# Fitting a nanobody to a tetratricopeptide repeat protein

The nanobody covered a largely helical surface of its target, a tetratricopeptide repeat protein from Bacteroidales, where hydrophobic side chains lay among polar and charged ones. All structures and binding outcomes were computed, and none was measured experimentally.

Target sequence: METIRQLINDNKTDEALRLLNEYIKKNASDDEAFYLRGNVYRKMGDIRQALNNYLTAMELNPDSPAQTAYNAQIKILDFYNKDMFNH

Starting nanobody: QVQLQESGGGLVQAGGSLRLSCAASEHSSSLARVGWFRQAPGKEREFVAAIILLVDRTYYADSVKGRFTISRDNAKRTQYLQMSSLKPEDTAVYYCAAAGDVSRYTRPENYDYWGQGTQVTVSS

The predicted pose of the binder on its target:
């Protein structure tokens, strides 16, 4: 997991995703792995996959930081929608 | 101000089906989830189902899994609860509820907007 966190921080999203997919195949109940895969998809711009991974993390662990990450994406989407009218 | 309106309740025989509707006002673009709750006389409101609107992910109480289906129609800002294989124990006032975030979706206190309720009565 620490190696995967470093890859994400270094913006090496393709490699991080491959390692997370392998890890999850063997560790399907690890909520942190889904949270990290959500972060990878978010950095890649795949918001639907990011949100789905965050939801899986929250189902496995209600205290996952994925709840905060999901709700931050909602606020970003709401902000751009409301700000399109130039106040 | 989000306004929610339920419809589709009524009297049905055991084994029957009903579809409830929950329409949201045009001002509801910031909603993140819709939930359905029910309340029988003398009991607390209990969770029935929820849908996460951005991804269409659905959740159900164990007591209704396999019998109830939640869905939505984006064009009409309407969510549906399809109820099948109804039992007398399903008799309750059904409420739709909505919230602007994803949190513990089974808790009534985590919903900001509520409809007035629609009665479902299942006779034996």
């Amino acid at each position: 997991m620490e190696t995967i966190r470093q890859l994400i921080n270094d913006n090496k999203t393709d490699e991080a995703l491959r390692l997370l997919n392998e890890y999850i195949k063997k560790n399907a109940s690890d909520d942190e792995a889904f949270y990290l895969r959500g972060n990878v998809y978010r950095k890649m711009g795949d918001i639907r996959q990011a949100l789905n991974n965050y939801l899986t993390a929250m189902e496995l662990n209600p205290d996952s930081p994925a709840q905060t990450a999901y709700n931050a994406q909602i606020k970003i989407l709401d902000f751009y929608n409301k700000d399109m009218f130039n106040h | 101000q989000v306004q929610l309106q339920e419809s589709g309740g009524g009297l049905v025989q055991a084994g029957g089906s009903l579809r409830l509707s929950c329409a949201a006002s045009e001002h509801s673009s910031s909603l993140a989830r819709v939930g359905w709750f029910r309340q029988a006389p003398g009991k607390e409101r209990e969770f029935v189902a929820a849908i996460i609107l951005l991804v269409d992910r659905t959740y159900y109480a164990d007591s209704v899994k396999g019998r109830f289906t939640i869905s939505r129609d984006n064009a009409k800002r309407t969510q549906y609860l399809q109820m099948s294989s109804l039992k007398p124990e399903d008799t309750a006032v059904y409420y739709c509820a909505a919230a602007g975030d994803v949190s513990r979706y089974t808790r009534p206190e985590n919903y900001d907007y509520w409809g007035q309720g629609t009665q479902v009565t299942v006779s034996s």

Residues were numbered sequentially along each chain, without an antibody numbering scheme. Initially, the binder's CDR2 loop supplied Ile52, Leu54, Val55, Arg57 and Tyr59 to the interface, and CDR3 added Val102. Each mutant was made from the best design so far, called the current lead.

## Mutant 1

Changing valine 55 to leucine and arginine 57 to leucine gave a far weaker predicted binder. The binder's Val55 had packed against target Leu51 and Asn52, while its Arg57 had formed hydrogen bonds and a salt bridge to target Glu59. The mutant could not be placed reliably, perhaps partly because leucine cannot supply arginine's polar bonds.

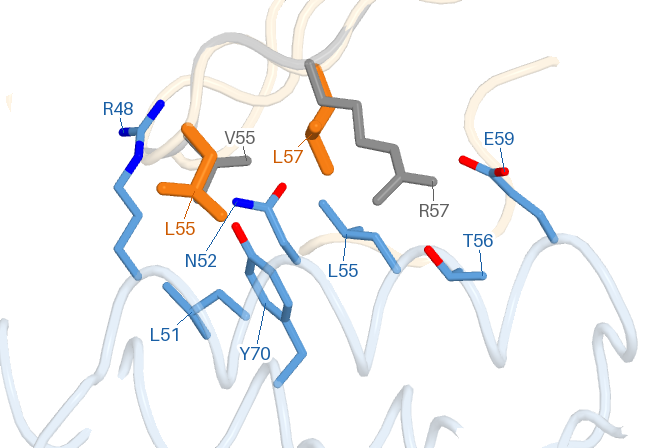
Leucines 55 and 57 overlaid on the earlier pose near target Leu51 and Glu59, with old side chains gray, new ones orange and target residues blue. Here and below, any dashes link polar atoms that lie close in one sampled model; only those that persist from model to model count as bonds in the text.

## Mutant 2

Judged against the current lead, leucine 54 to tyrosine with arginine 57 to glutamate greatly diminished predicted binding. Binder Leu54 had rested on target Leu51 and Leu77. No dependable pose emerged, but the old arrangement would have put the new glutamate beside target Glu59, plausibly turning attraction into repulsion.

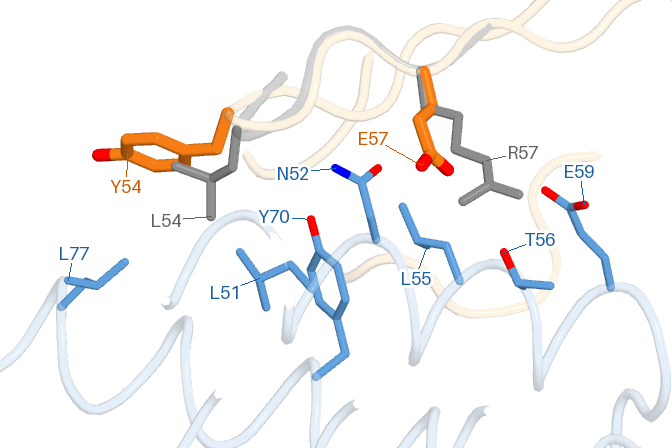
Tyr54 and Glu57 overlaid on the earlier pose near target Leu51, Glu59 and Leu77.

## Mutant 3

Valine 55 to leucine with serine 103 to tyrosine marked a large regression in predicted binding. Binder Ser103 had only grazed target Gln67, and the mutant's position was uncertain. Either larger side chain might have crowded the interface. The starting design remained the current lead.

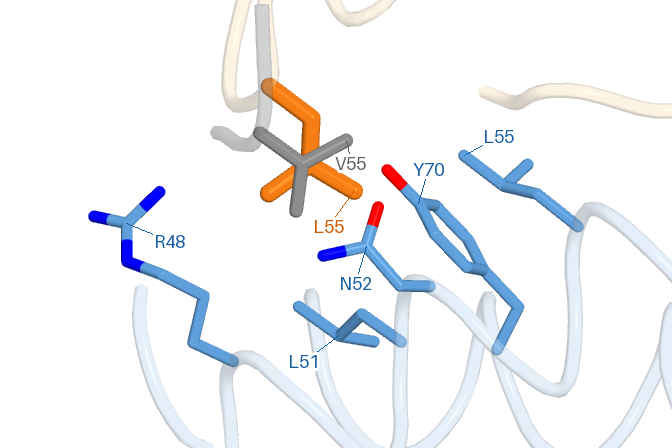
Valine 55 to leucine, with target Arg48, Leu51 and Asn52.

## Mutant 4

Alanine 32 to histidine with serine 103 to glycine signaled a predicted affinity gain. In CDR1, Ala32 had scarcely reached target Ile74, whereas His32 packed against it and hydrogen-bonded to target Asp78. Binder Gly103 made only glancing contact, and binder Leu54 lost its packing on target Leu77. The histidine seemed the likelier contributor, although neither edit was isolated. Both were carried forward.

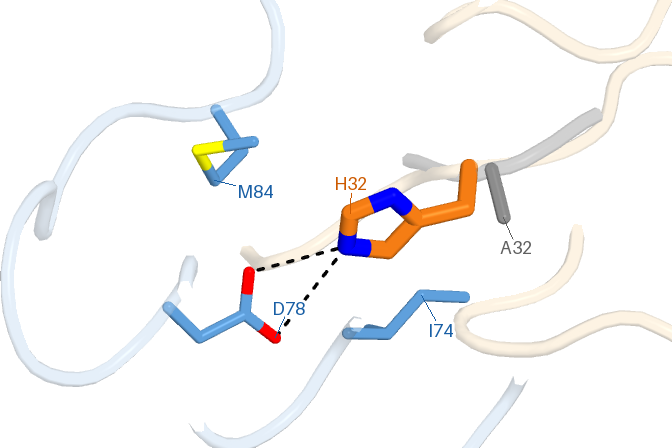
Alanine 32 to histidine, with target Ile74 and Asp78.

## Mutant 5

Changing isoleucine 52 to lysine and valine 55 to leucine left a far weaker predicted binder. Binder Ile52 had packed against target Leu55, a hydrophobic neighbor ill suited to a charge. The pose became uncertain, as in both earlier mutants carrying binder Leu55, so the lysine was not necessarily responsible.

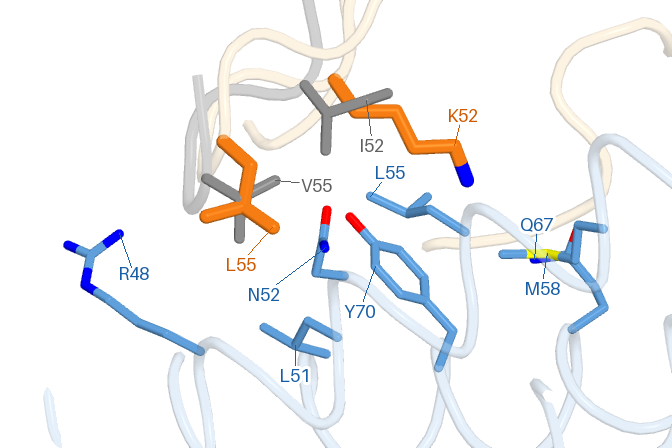
The new Lys52 and Leu55, with target Leu51, Leu55 and Met58.

## Mutant 6

Relative to the current lead, leucine 54 to phenylalanine with valine 102 to arginine diminished predicted binding. Binder Phe54 added contacts with target Arg48 and Leu77. However, binder Arg102 lost valine's packing against target Met58 and Tyr70 and its backbone hydrogen bond to target Asn71. Those losses may have outweighed any gain.

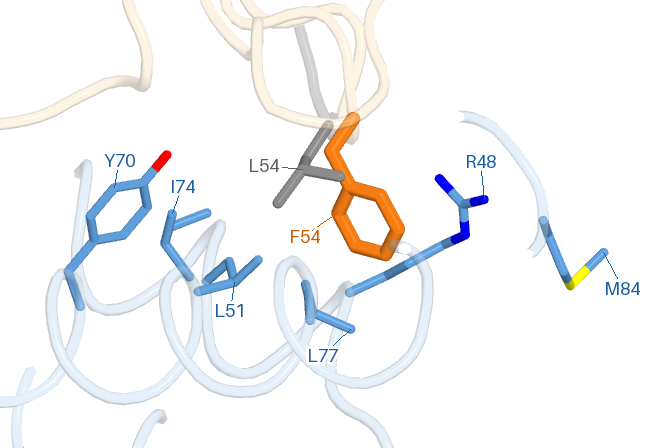
Leucine 54 to phenylalanine, with target Arg48, Leu51 and Leu77.

## Mutant 7

Arginine 57 to leucine with glycine 103 to leucine was a large step backward in predicted binding. No trustworthy pose was found. The edits removed arginine's means of bonding to target Asn52, Thr56 and Glu59 and added bulk near target Met58 and Gln67. Either could have been costly.

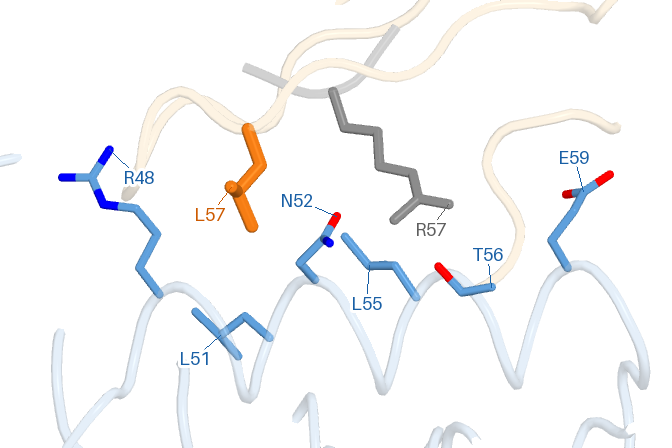
Arginine 57 to leucine, with target Asn52, Thr56 and Glu59.

## Mutant 8

Histidine 32 to asparagine with aspartate 101 to glutamate registered a predicted affinity loss. Binder Asn32 kept contact with target Ile74 but hydrogen-bonded to target Tyr70 in place of Asp78. Binder Glu101 gained a salt bridge to target Lys75. The decline despite these new bonds suggested that histidine's contact with target Asp78 was valuable.

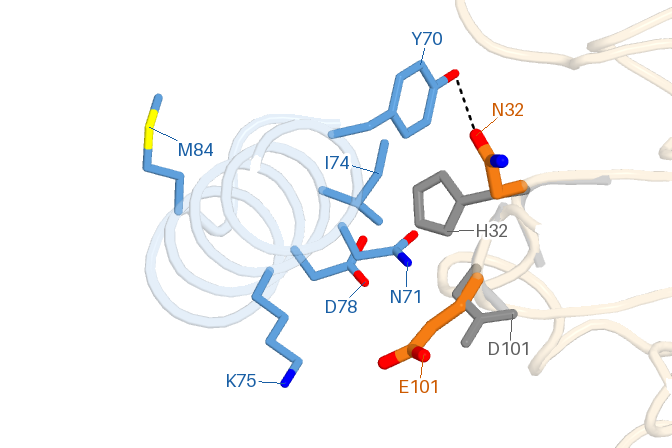
The new Asn32 and Glu101, with target Tyr70, Lys75 and Asp78.

## Mutant 9

Switching valine 102 to phenylalanine and arginine 104 to phenylalanine produced a weaker predicted binder. Binder Phe102 kept valine's contacts and also reached target Leu55 and Gln67. Binder Phe104 still lay against target Pro62 but lost the salt bridge to target Asp63. Broader packing apparently did not compensate.

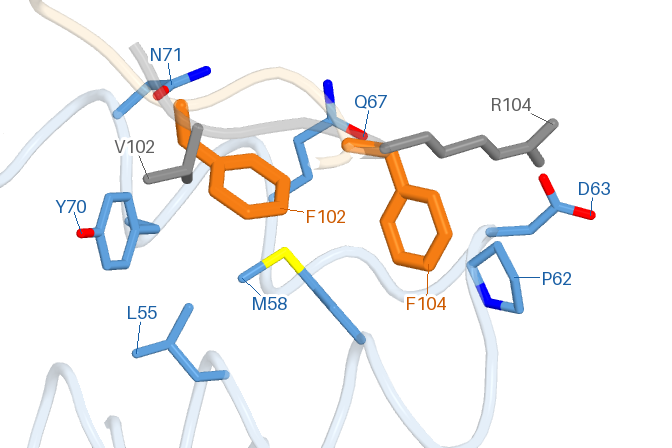
The new Phe102 and Phe104, with target Pro62, Asp63 and Tyr70.

## Mutant 10

Compared with the current lead, glycine 100 to histidine with threonine 106 to asparagine improved predicted binding. Binder position 100 only brushed target Ile74 before and after, and position 106 made no lasting contact, so the contacts did not explain the gain. Both edits were kept.

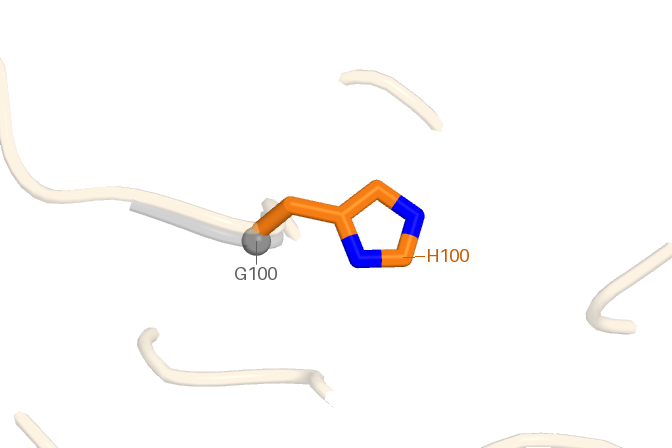
Glycine 100 to histidine, with no target residue near enough to draw.

## Mutant 11

Histidine 32 to tyrosine with aspartate 101 to glutamine marked a steep regression in predicted binding. Binder Tyr32 bonded to the backbone of target Ile74 instead of to Asp78, and binder Gln101 largely lost the packing on target Asn71. The pose shifted, and the salt bridge from binder Arg104 to target Asp63 disappeared. The larger ring may have fitted the old arrangement poorly.

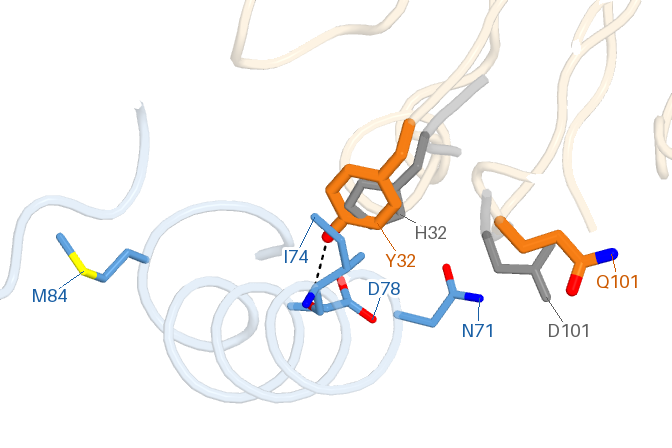
The new Tyr32 and Gln101, with target Asn71, Ile74 and Asp78.

## Mutant 12

Leucine 31 to arginine with leucine 53 to proline signaled a large predicted affinity loss. Neither leucine had touched the target steadily. Binder Arg31 gained packing and a salt bridge to target Asp78, while binder Arg104 lost its bridge to target Asp63. This exchange hardly explained such a decline, though proline may have strained the CDR2 backbone.

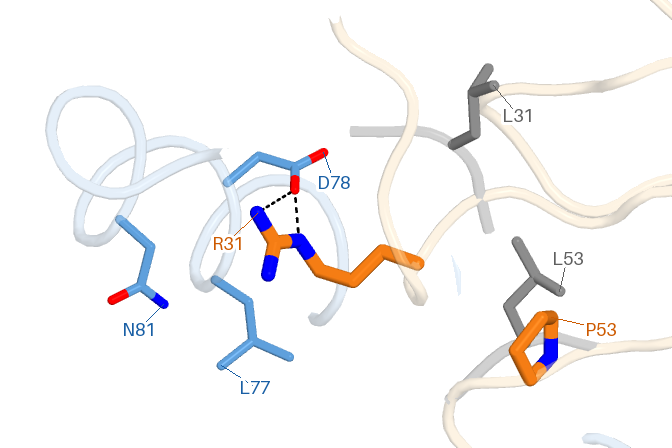
Arg31 and Pro53 with target Leu77 and Asp78, the old binder overlaid on the new pose.

## Mutant 13

Changing leucine 53 to arginine and arginine 104 to phenylalanine gave a far weaker predicted binder. Binder Phe104 again kept target Pro62 and lost the bridge to Asp63, while binder Arg53 made no steady contact. Together with the previous mutant, this hinted that the binder's Leu53 supported the loop's shape.

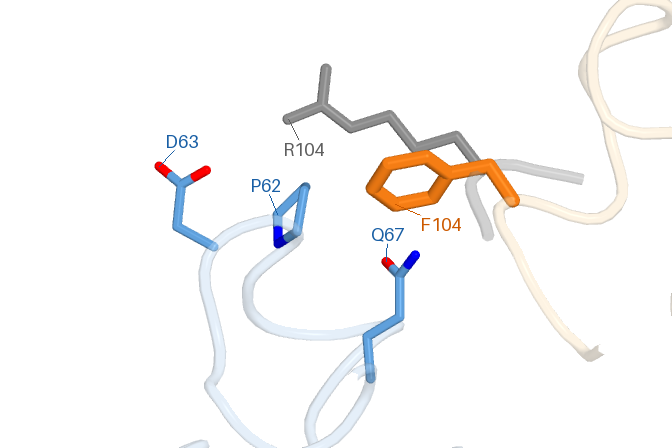
Arginine 104 to phenylalanine, with target Pro62, Asp63 and Gln67.

## Mutant 14

Judged against the current lead, aspartate 56 to glycine with aspartate 101 to glutamate improved predicted binding. Longer by one methylene, binder Glu101 kept its packing on target Asn71 and formed a salt bridge to target Lys75. Binder Gly56 made no steady contact, but neighboring Arg57 gained a hydrogen bond to target Asn52. Since Glu101 had also appeared in mutant 8, the accompanying changes probably mattered. Both edits were carried forward.

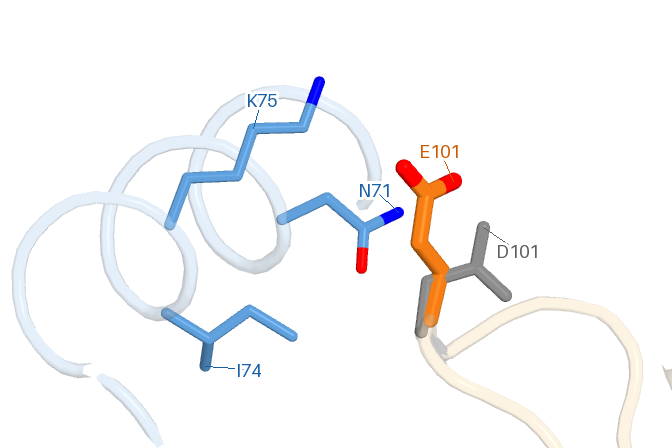
Aspartate 101 to glutamate, with target Asn71, Ile74 and Lys75.

## Mutant 15

Isoleucine 52 to tyrosine with leucine 54 to tyrosine was a step backward in predicted binding. The tyrosines preserved contacts with target Arg48, Leu51 and Leu55, and binder Tyr54 added target Leu77. These local contacts did not explain the decline, although binder Arg104 lost its salt bridge to target Asp63.

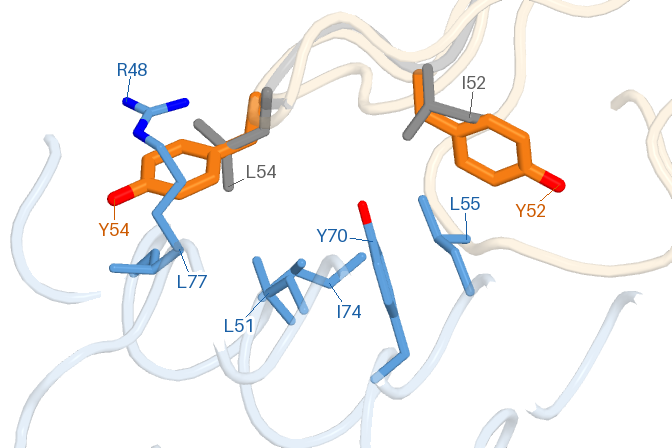
The new Tyr52 and Tyr54, with target Leu51, Leu55 and Leu77.

## Mutant 16

Tyrosine 59 to phenylalanine with glycine 103 to isoleucine registered a large predicted affinity loss. The binder lost the hydroxyl that had bonded to target Glu59 and could no longer be positioned with confidence. Crowding was also plausible, since every bulky replacement at binder position 103 had accompanied an uncertain pose.

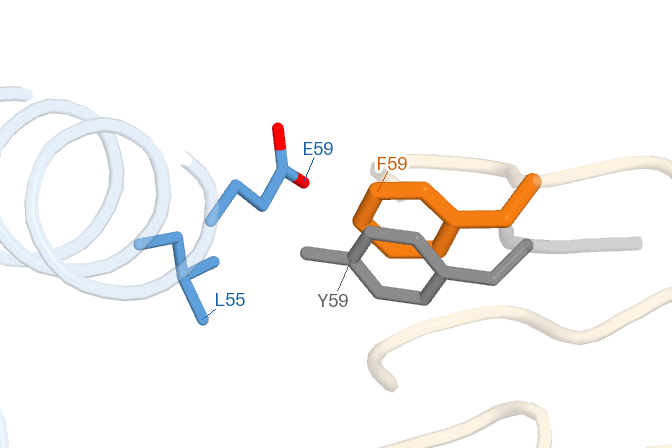
Tyrosine 59 to phenylalanine, with target Leu55 and Glu59.

## Mutant 17

Switching arginine 33 to methionine and asparagine 110 to serine produced a stronger predicted binder. Neither position touched the target steadily before or after. Binder Val55 gained packing on target Leu55, while binder Val102 lost it on target Met58, leaving no clear explanation in the contacts. Both edits were kept.

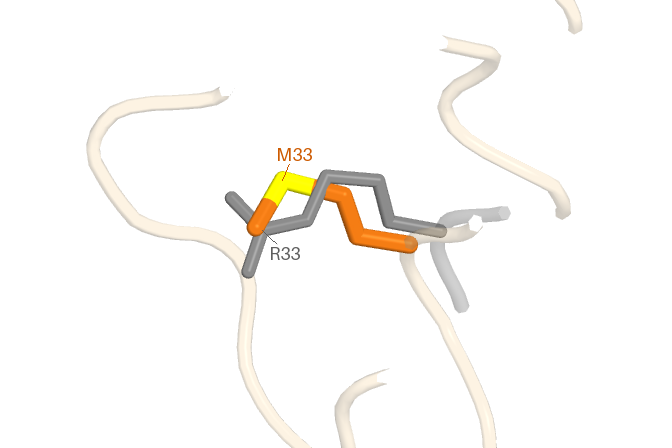
Arginine 33 to methionine, with no target residue near enough to draw.

## Mutant 18

Relative to the current lead, glutamate 101 to leucine with arginine 104 to threonine diminished predicted binding. Binder Leu101 packed against target Asn71, Ile74 and Lys75 but could not form the salt bridge. Binder Thr104 only skimmed target Pro62, where arginine had packed. Either loss could have contributed.

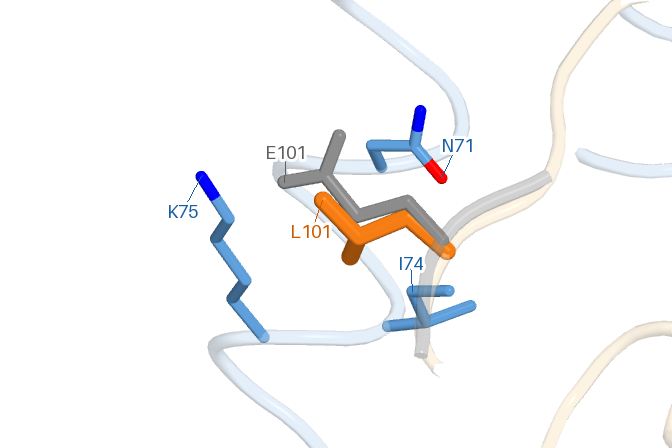
Glutamate 101 to leucine, with target Asn71, Ile74 and Lys75.

## The final design

Mutant 17 was the best overall and was predicted to bind far better than the starting nanobody. It had acquired His32, Met33, Gly56, His100, Glu101, Gly103, Asn106 and Ser110.

Final sequence: QVQLQESGGGLVQAGGSLRLSCAASEHSSSLHMVGWFRQAPGKEREFVAAIILLVGRTYYADSVKGRFTISRDNAKRTQYLQMSSLKPEDTAVYYCAAAHEVGRYNRPESYDYWGQGTQVTVSS

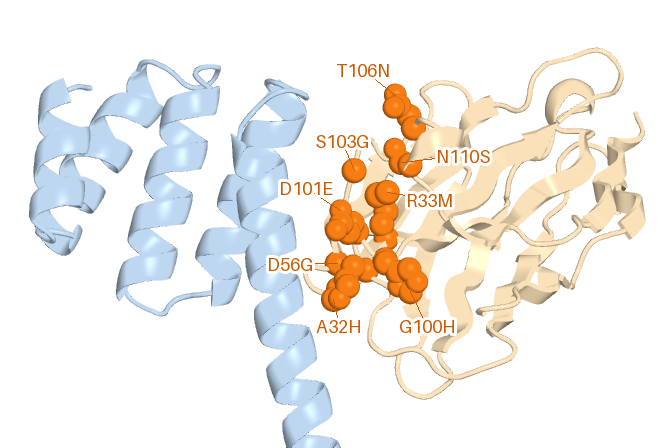
The final complex, with the target pale blue, the binder pale orange and side chains that differ from the start as orange spheres.

## What the target asked of a binder

Because edits came in pairs, preferences at single positions remained inferences. In CDR2, the predictions favored the aliphatic Ile52, Leu54 and Val55 around target Arg48, Leu51 and Leu55. Beside them, they favored hydrogen-bond donors: binder Arg57 for target Asn52, Thr56 and Glu59, and binder Tyr59 for the same glutamate.

In the other loops, the predictions favored histidine at binder position 32 for target Ile74 and Asp78, and glutamate at 101 for target Lys75. They also favored a compact valine at binder position 102 against target Tyr70 and Asn71, a very small residue at 103, and arginine at 104 against target Pro62.

The predictions argued against replacing the binder's Arg57 or Leu53, enlarging its residues 55 or 103, or placing charges or aromatic rings at 52 or 102. Extra contacts often accompanied weaker predicted binding, and the favored designs added polar bonds while keeping the original aliphatic side chains of the interface.